Nanobody replacements against ribosomal protein bS6m

The target is bS6m, a protein of the small mitochondrial ribosomal subunit in jawed vertebrates. The site lies mostly on its beta strands, with neighboring helix and loop residues, and mixes hydrophobic side chains with arginines and lysines.

Target sequence: MPRYELALIVKAMQRPDTAAALRRTIEALMERGAVVRNLENLGEKNLPFRIFKHNQRHSRGGYFLVDFEAPPTLIPSMLDYLGRDIDVVRPTILKRQPVRTTAEECAGMGQPDYEAKFQSKRK

Starting nanobody, 119 residues: EVQLVESGGGVVQPGGSLRLSCAASGFTISDYVMSWVRQAPGKGPEWVSSIIDSYGLTLYADSVKGRFTISRDNSKNTLYLQMNSLRPEDTALYYCAKELTGFGGPDYSSQGTLVTVSS

All structures and binding effects here are computed, not measured. Numbering runs sequentially along each chain, without an antibody scheme, and residues belong to the nanobody unless marked as the target's. Each design is made from and compared with the parent sequence, meaning the best one so far.

The first design has glycine in place of Thr101 and is predicted to be neutral. The threonine has no steady target contact and the glycine only grazes target Leu94, so this side chain seems to contribute little. The parent sequence keeps Thr101.

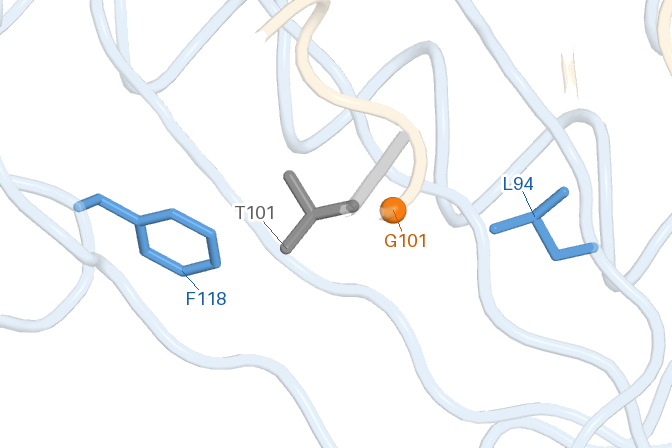
Glycine in place of Thr101 near target Leu94 and Phe118, with the old residue gray, the new one orange and the target's residues blue. The close-ups each come from a single predicted structure, whose polar contacts are dashed; the description keeps to bonds found in a majority of the models.

Tyrosine in place of Phe103, together with isoleucine in place of Gly104, gives a large predicted loss. Phe103 sits in a mostly hydrophobic patch formed by target Ala7, Leu8, Ile9, Leu42, Tyr63, Phe64 and Leu65, while Gly104 brushes target Pro48, Phe49 and Arg90. The variant cannot be placed reliably on the target. A buried hydroxyl or added bulk could be responsible, but this design cannot separate them.

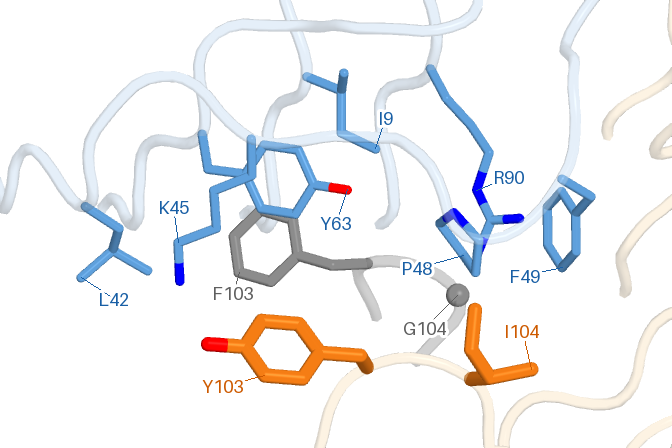
Tyr103 and Ile104 overlaid on the parent pose, near target Ile9, Leu42, Phe49 and Tyr63.

With leucine in place of Ile29 and alanine in place of Gly102, predicted affinity decreases sharply. Ile29 has no stable contact with the target, whereas the Gly102 backbone hydrogen bonds to target Arg90 and Thr92. No dependable pose emerges, so the fate of those bonds is unknown.

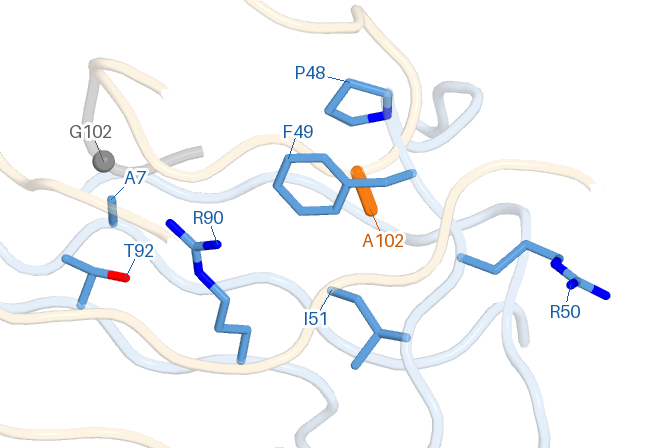
Ala102 overlaid on the parent pose, near target Ala7, Arg90 and Thr92.

Isoleucine in place of Leu57, paired with tyrosine in place of Phe103, is predicted to be strongly deleterious. Leu57 rests against Pro76 and Leu79 of a target helix, and the variant's position is uncertain. Both designs containing Tyr103 fare badly, which casts suspicion on the hydroxyl without isolating it.

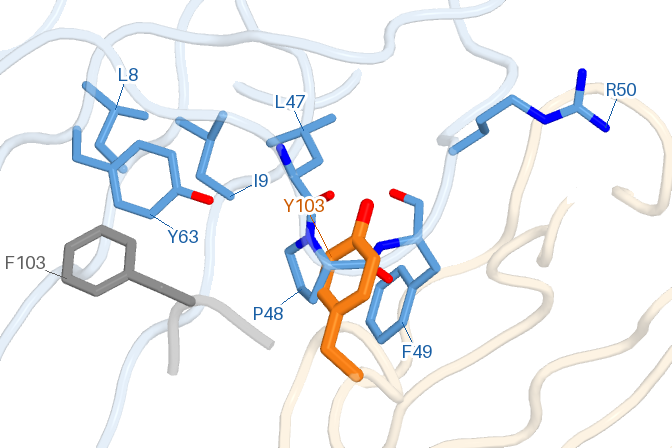
Tyr103 overlaid on the parent pose, near target Leu8, Ile9 and Tyr63.

Alanine in place of Gly102, on its own, is predicted to be deleterious. There is no trustworthy pose to inspect, but glycine allows close approach and unusual backbone angles, either of which may help it bond to target Arg90 and Thr92. The loss is milder than with Leu29 included, suggesting that replacement has its own cost.

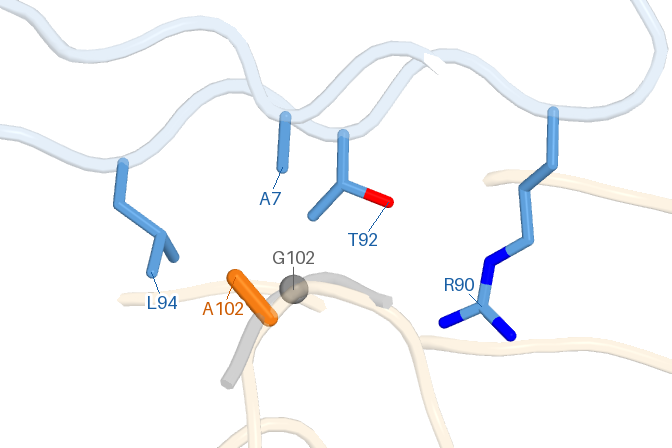
Alanine in place of Gly102, with target Ala7, Arg90, Thr92 and Leu94.

Combining isoleucine in place of Leu57 with glutamine in place of Gly102 brings a predicted loss. This alters both a contact with the target helix and a residue that bonds to a target strand. The complex is too uncertain to show new contacts, and neither replacement can take the blame alone.

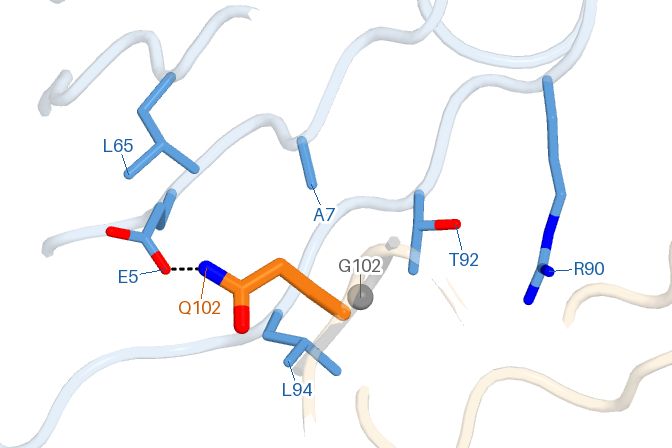
Glutamine in place of Gly102, with target Glu5, Leu65, Arg90 and Thr92.

With valine in place of Gly102, predicted affinity decreases. The pose is again unresolved. Valine branches close to the backbone and restricts its angles, which fits the idea that the bonds to target Arg90 and Thr92 benefit from glycine's freedom.

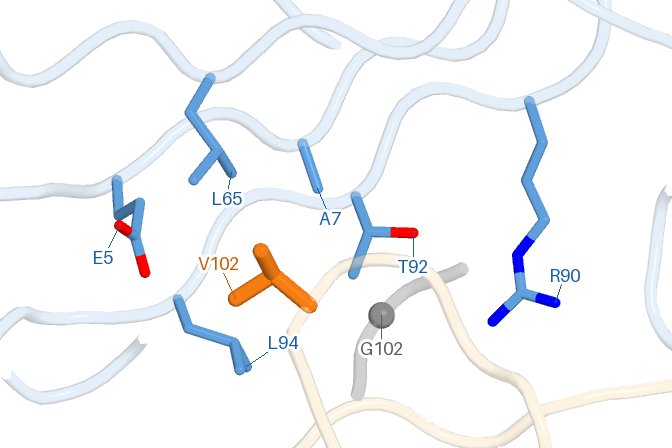
Valine in place of Gly102, with target Ala7, Leu65, Arg90 and Thr92.

Leucine in place of Ile52 is predicted to be beneficial. Isoleucine lies against target Thr92, and leucine keeps that contact while also reaching target Leu79. Nearby, Ser50 gains a hydrogen bond to target Arg90. Moving the branch one carbon outward may fit the same hydrophobic volume better between strand and helix. Leu52 joins the parent sequence.

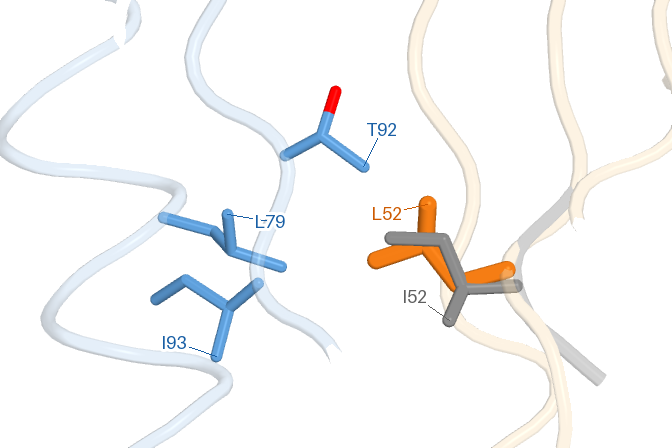
Leucine in place of Ile52 near target Leu79, Thr92 and Ile93, with the earlier binder overlaid on the new pose.

Leucine in place of Glu99 produces a large predicted loss. The glutamate forms a salt bridge with target Arg90, which an uncharged leucine cannot make. Losing that pairing is the likely cause, although the variant has no reliable pose to confirm it.

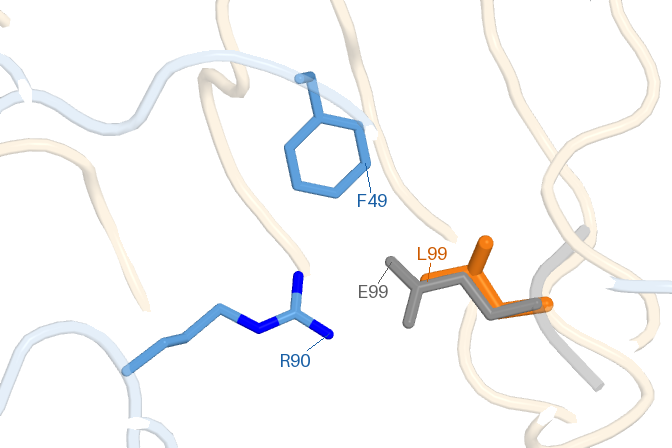
Leu99 overlaid on the parent pose, near target Phe49 and Arg90.

Glutamate in place of Gly105 produces a large predicted gain. Both residues only skim target Pro48, and Leu52 loses its packing against target Thr92, so the contacts do not explain the result. A negative charge might suit this basic site, but no new salt bridge appears. Glu105 is carried forward.

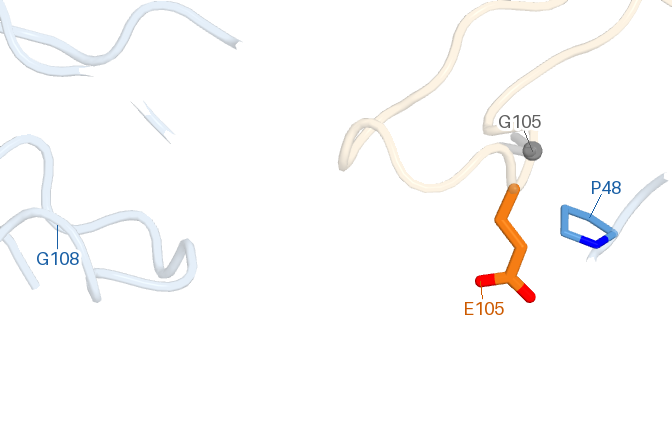
Glutamate in place of Gly105, with target Pro48 and Gly108.

Aspartate in place of Ser54 is predicted to be strongly deleterious. Serine hydrogen bonds to the backbone of target Ile93 and leans on target Lys95. Aspartate keeps only a glancing contact with that lysine, though Leu52 regains its packing on target Thr92. The position probably needs a small hydrogen bond donor, a role a carboxylate cannot fill even with a positive charge nearby.

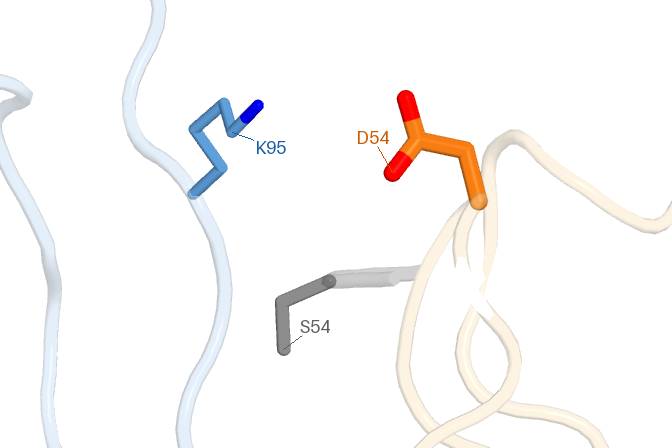
Aspartate in place of Ser54 near target Lys95, with the earlier binder overlaid on the new pose.

With isoleucine back in place of Leu52, predicted affinity decreases greatly. In this parent sequence, leucine only lightly touches target Leu79, Thr92 and Ile93, while isoleucine sits firmly against that threonine. However, Asp53 loses its packing on target Leu94 and its hydrogen bond to the backbone of target Lys95, and Ser54 loses its bond to target Ile93. Leucine's value may lie in how it positions its neighbors.

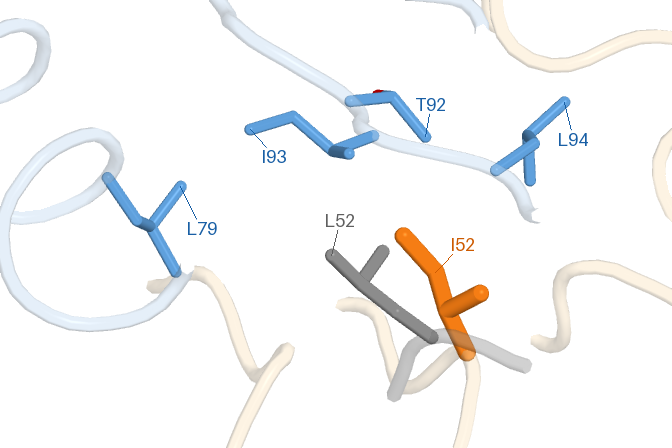
Isoleucine in place of Leu52, with target Leu79, Thr92, Ile93 and Leu94.

Aspartate in place of Ser50, along with serine in place of Phe103, gives a large predicted loss. Ser50 hydrogen bonds to target Arg90 in the parent sequence, and the variant has no credible pose. A small polar residue at 103 would presumably leave the hydrophobic patch unfilled, but Asp50 may also contribute.

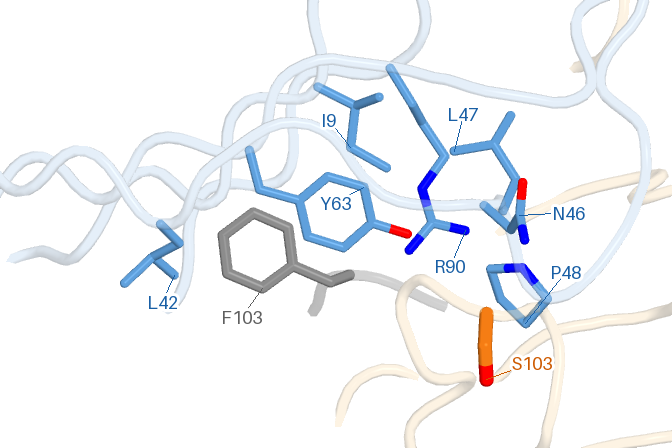
Ser103 overlaid on the parent pose, near target Ile9, Leu42 and Tyr63.

With methionine in place of Tyr55 and isoleucine in place of Pro106, predicted affinity increases. Tyrosine hydrogen bonds to target Tyr4 and contacts target Tyr4, Pro72 and Lys95. Methionine instead lies along target Pro72, Ile75 and Pro76, a nonpolar helical surface that plausibly suits its flexible side chain. Neither residue at 106 has a steady target contact, but removing proline could reshape the loop, so the credit belongs to the pair. Both enter the parent sequence.

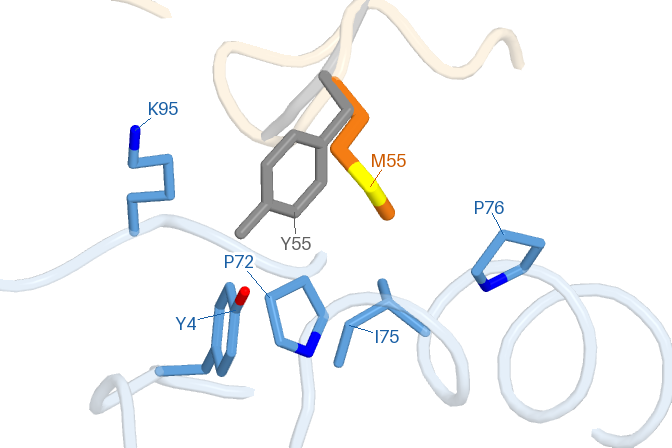
Methionine in place of Tyr55, with target Tyr4, Pro72, Ile75, Pro76 and Lys95.

Glutamate in place of Asp53, combined with tyrosine in place of Gly102, is predicted to be highly deleterious. Glu53 gives up aspartate's contacts with target Leu94 and Lys95. Tyr102 presses against target Thr92 and Leu94 and keeps the backbone bond to the threonine, but loses the one to target Arg90. Contacts of Val33, Leu52, Met55 and Leu57 shift too, suggesting a wider disturbance that either replacement could cause.

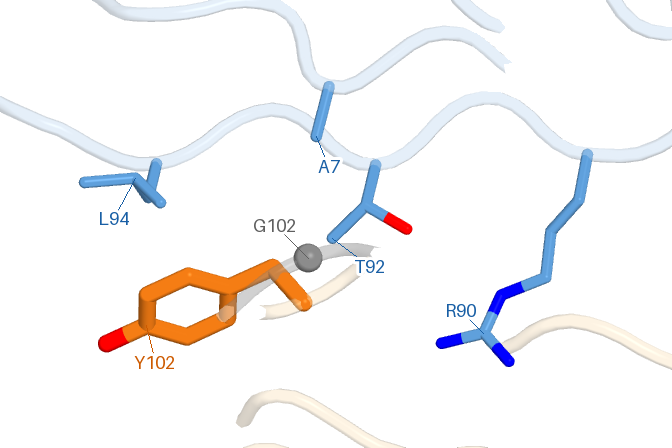
Tyrosine in place of Gly102, with target Ala7, Arg90, Thr92 and Leu94.

Proline in place of Ser50 leads to a large predicted loss. The hydrogen bond to target Arg90 disappears, as do Trp47's packing on that arginine, Glu46's salt bridge with target Arg57 and Met55's contact with target Pro76. Leu59 picks up target Pro91, apparently too little to compensate. Proline lacks both the hydroxyl and a backbone NH, so it may also distort the nanobody strand.

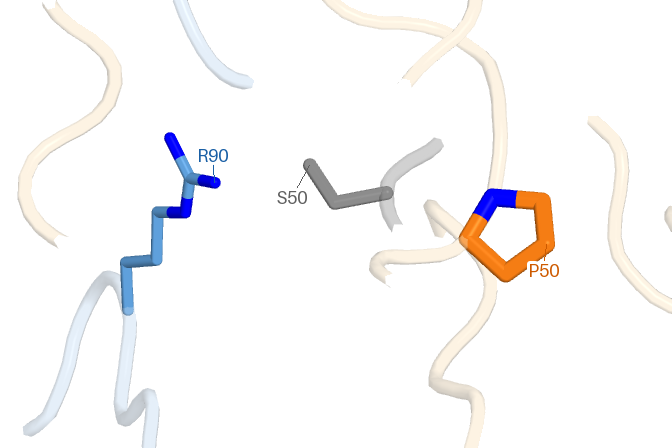
Proline in place of Ser50, with target Arg90.

With only isoleucine in place of Gly104, predicted affinity decreases steeply. Where glycine makes faint contacts, isoleucine packs against target Phe49, Ile51 and Arg90, and Ile106 also reaches target Phe49. In exchange, Trp47 loses target Phe49 and Phe103 loses target Phe64. The added bulk seems to displace more valuable aromatic packing.

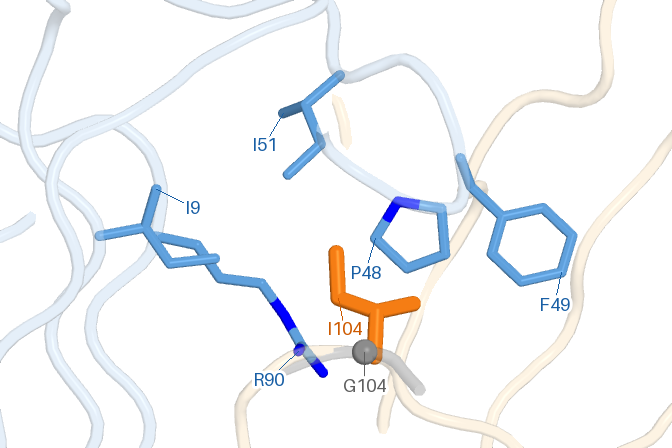
Isoleucine in place of Gly104, with target Phe49, Ile51 and Arg90.

The best design overall carries Leu52, Met55, Glu105 and Ile106. It shows a large predicted gain over the start, and its interface is modelled with confidence.

Final sequence: EVQLVESGGGVVQPGGSLRLSCAASGFTISDYVMSWVRQAPGKGPEWVSSILDSMGLTLYADSVKGRFTISRDNSKNTLYLQMNSLRPEDTALYYCAKELTGFGEIDYSSQGTLVTVSS

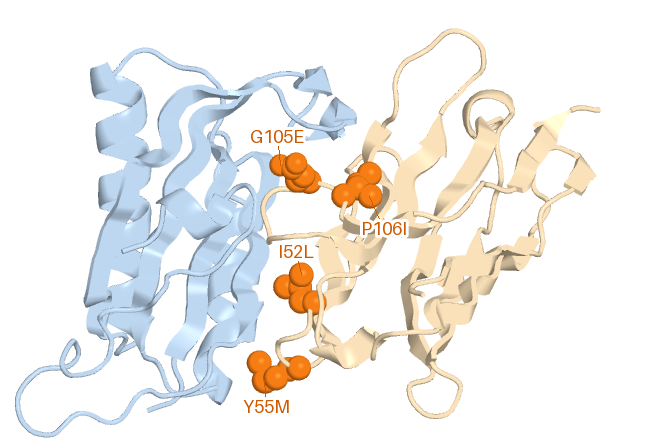
The final complex, with the target pale blue, the nanobody pale orange and side chains that differ from the start as orange spheres.

The predictions favor a binder with aromatic anchors: Phe103 in the patch around target Ile9 and Tyr63, and Trp47 against target Phe49, Ile51 and Arg90. They also favor polar partners for target Arg90, supplied by acidic Glu99, the Ser50 hydroxyl and the Gly102 backbone. Pro45, Glu46 and Asp62 add backbone bonds or salt bridges along target residues 50 to 57, although, like Trp47, they are not varied here.

Along target residues 93 to 95, the preference is for leucine at 52 followed by the short polar Asp53 and Ser54, while nonpolar Met55 and Leu57 cover the target helix. Met55 is supported only together with Ile106, and Glu105 is favored without a clear structural reason. The predictions argue against side chains at 102, bulk at 104, isoleucine at 52, proline at 50, aspartate at 54 and losing the charge at 99. On the evidence of paired replacements, polar groups at 103 are also best avoided.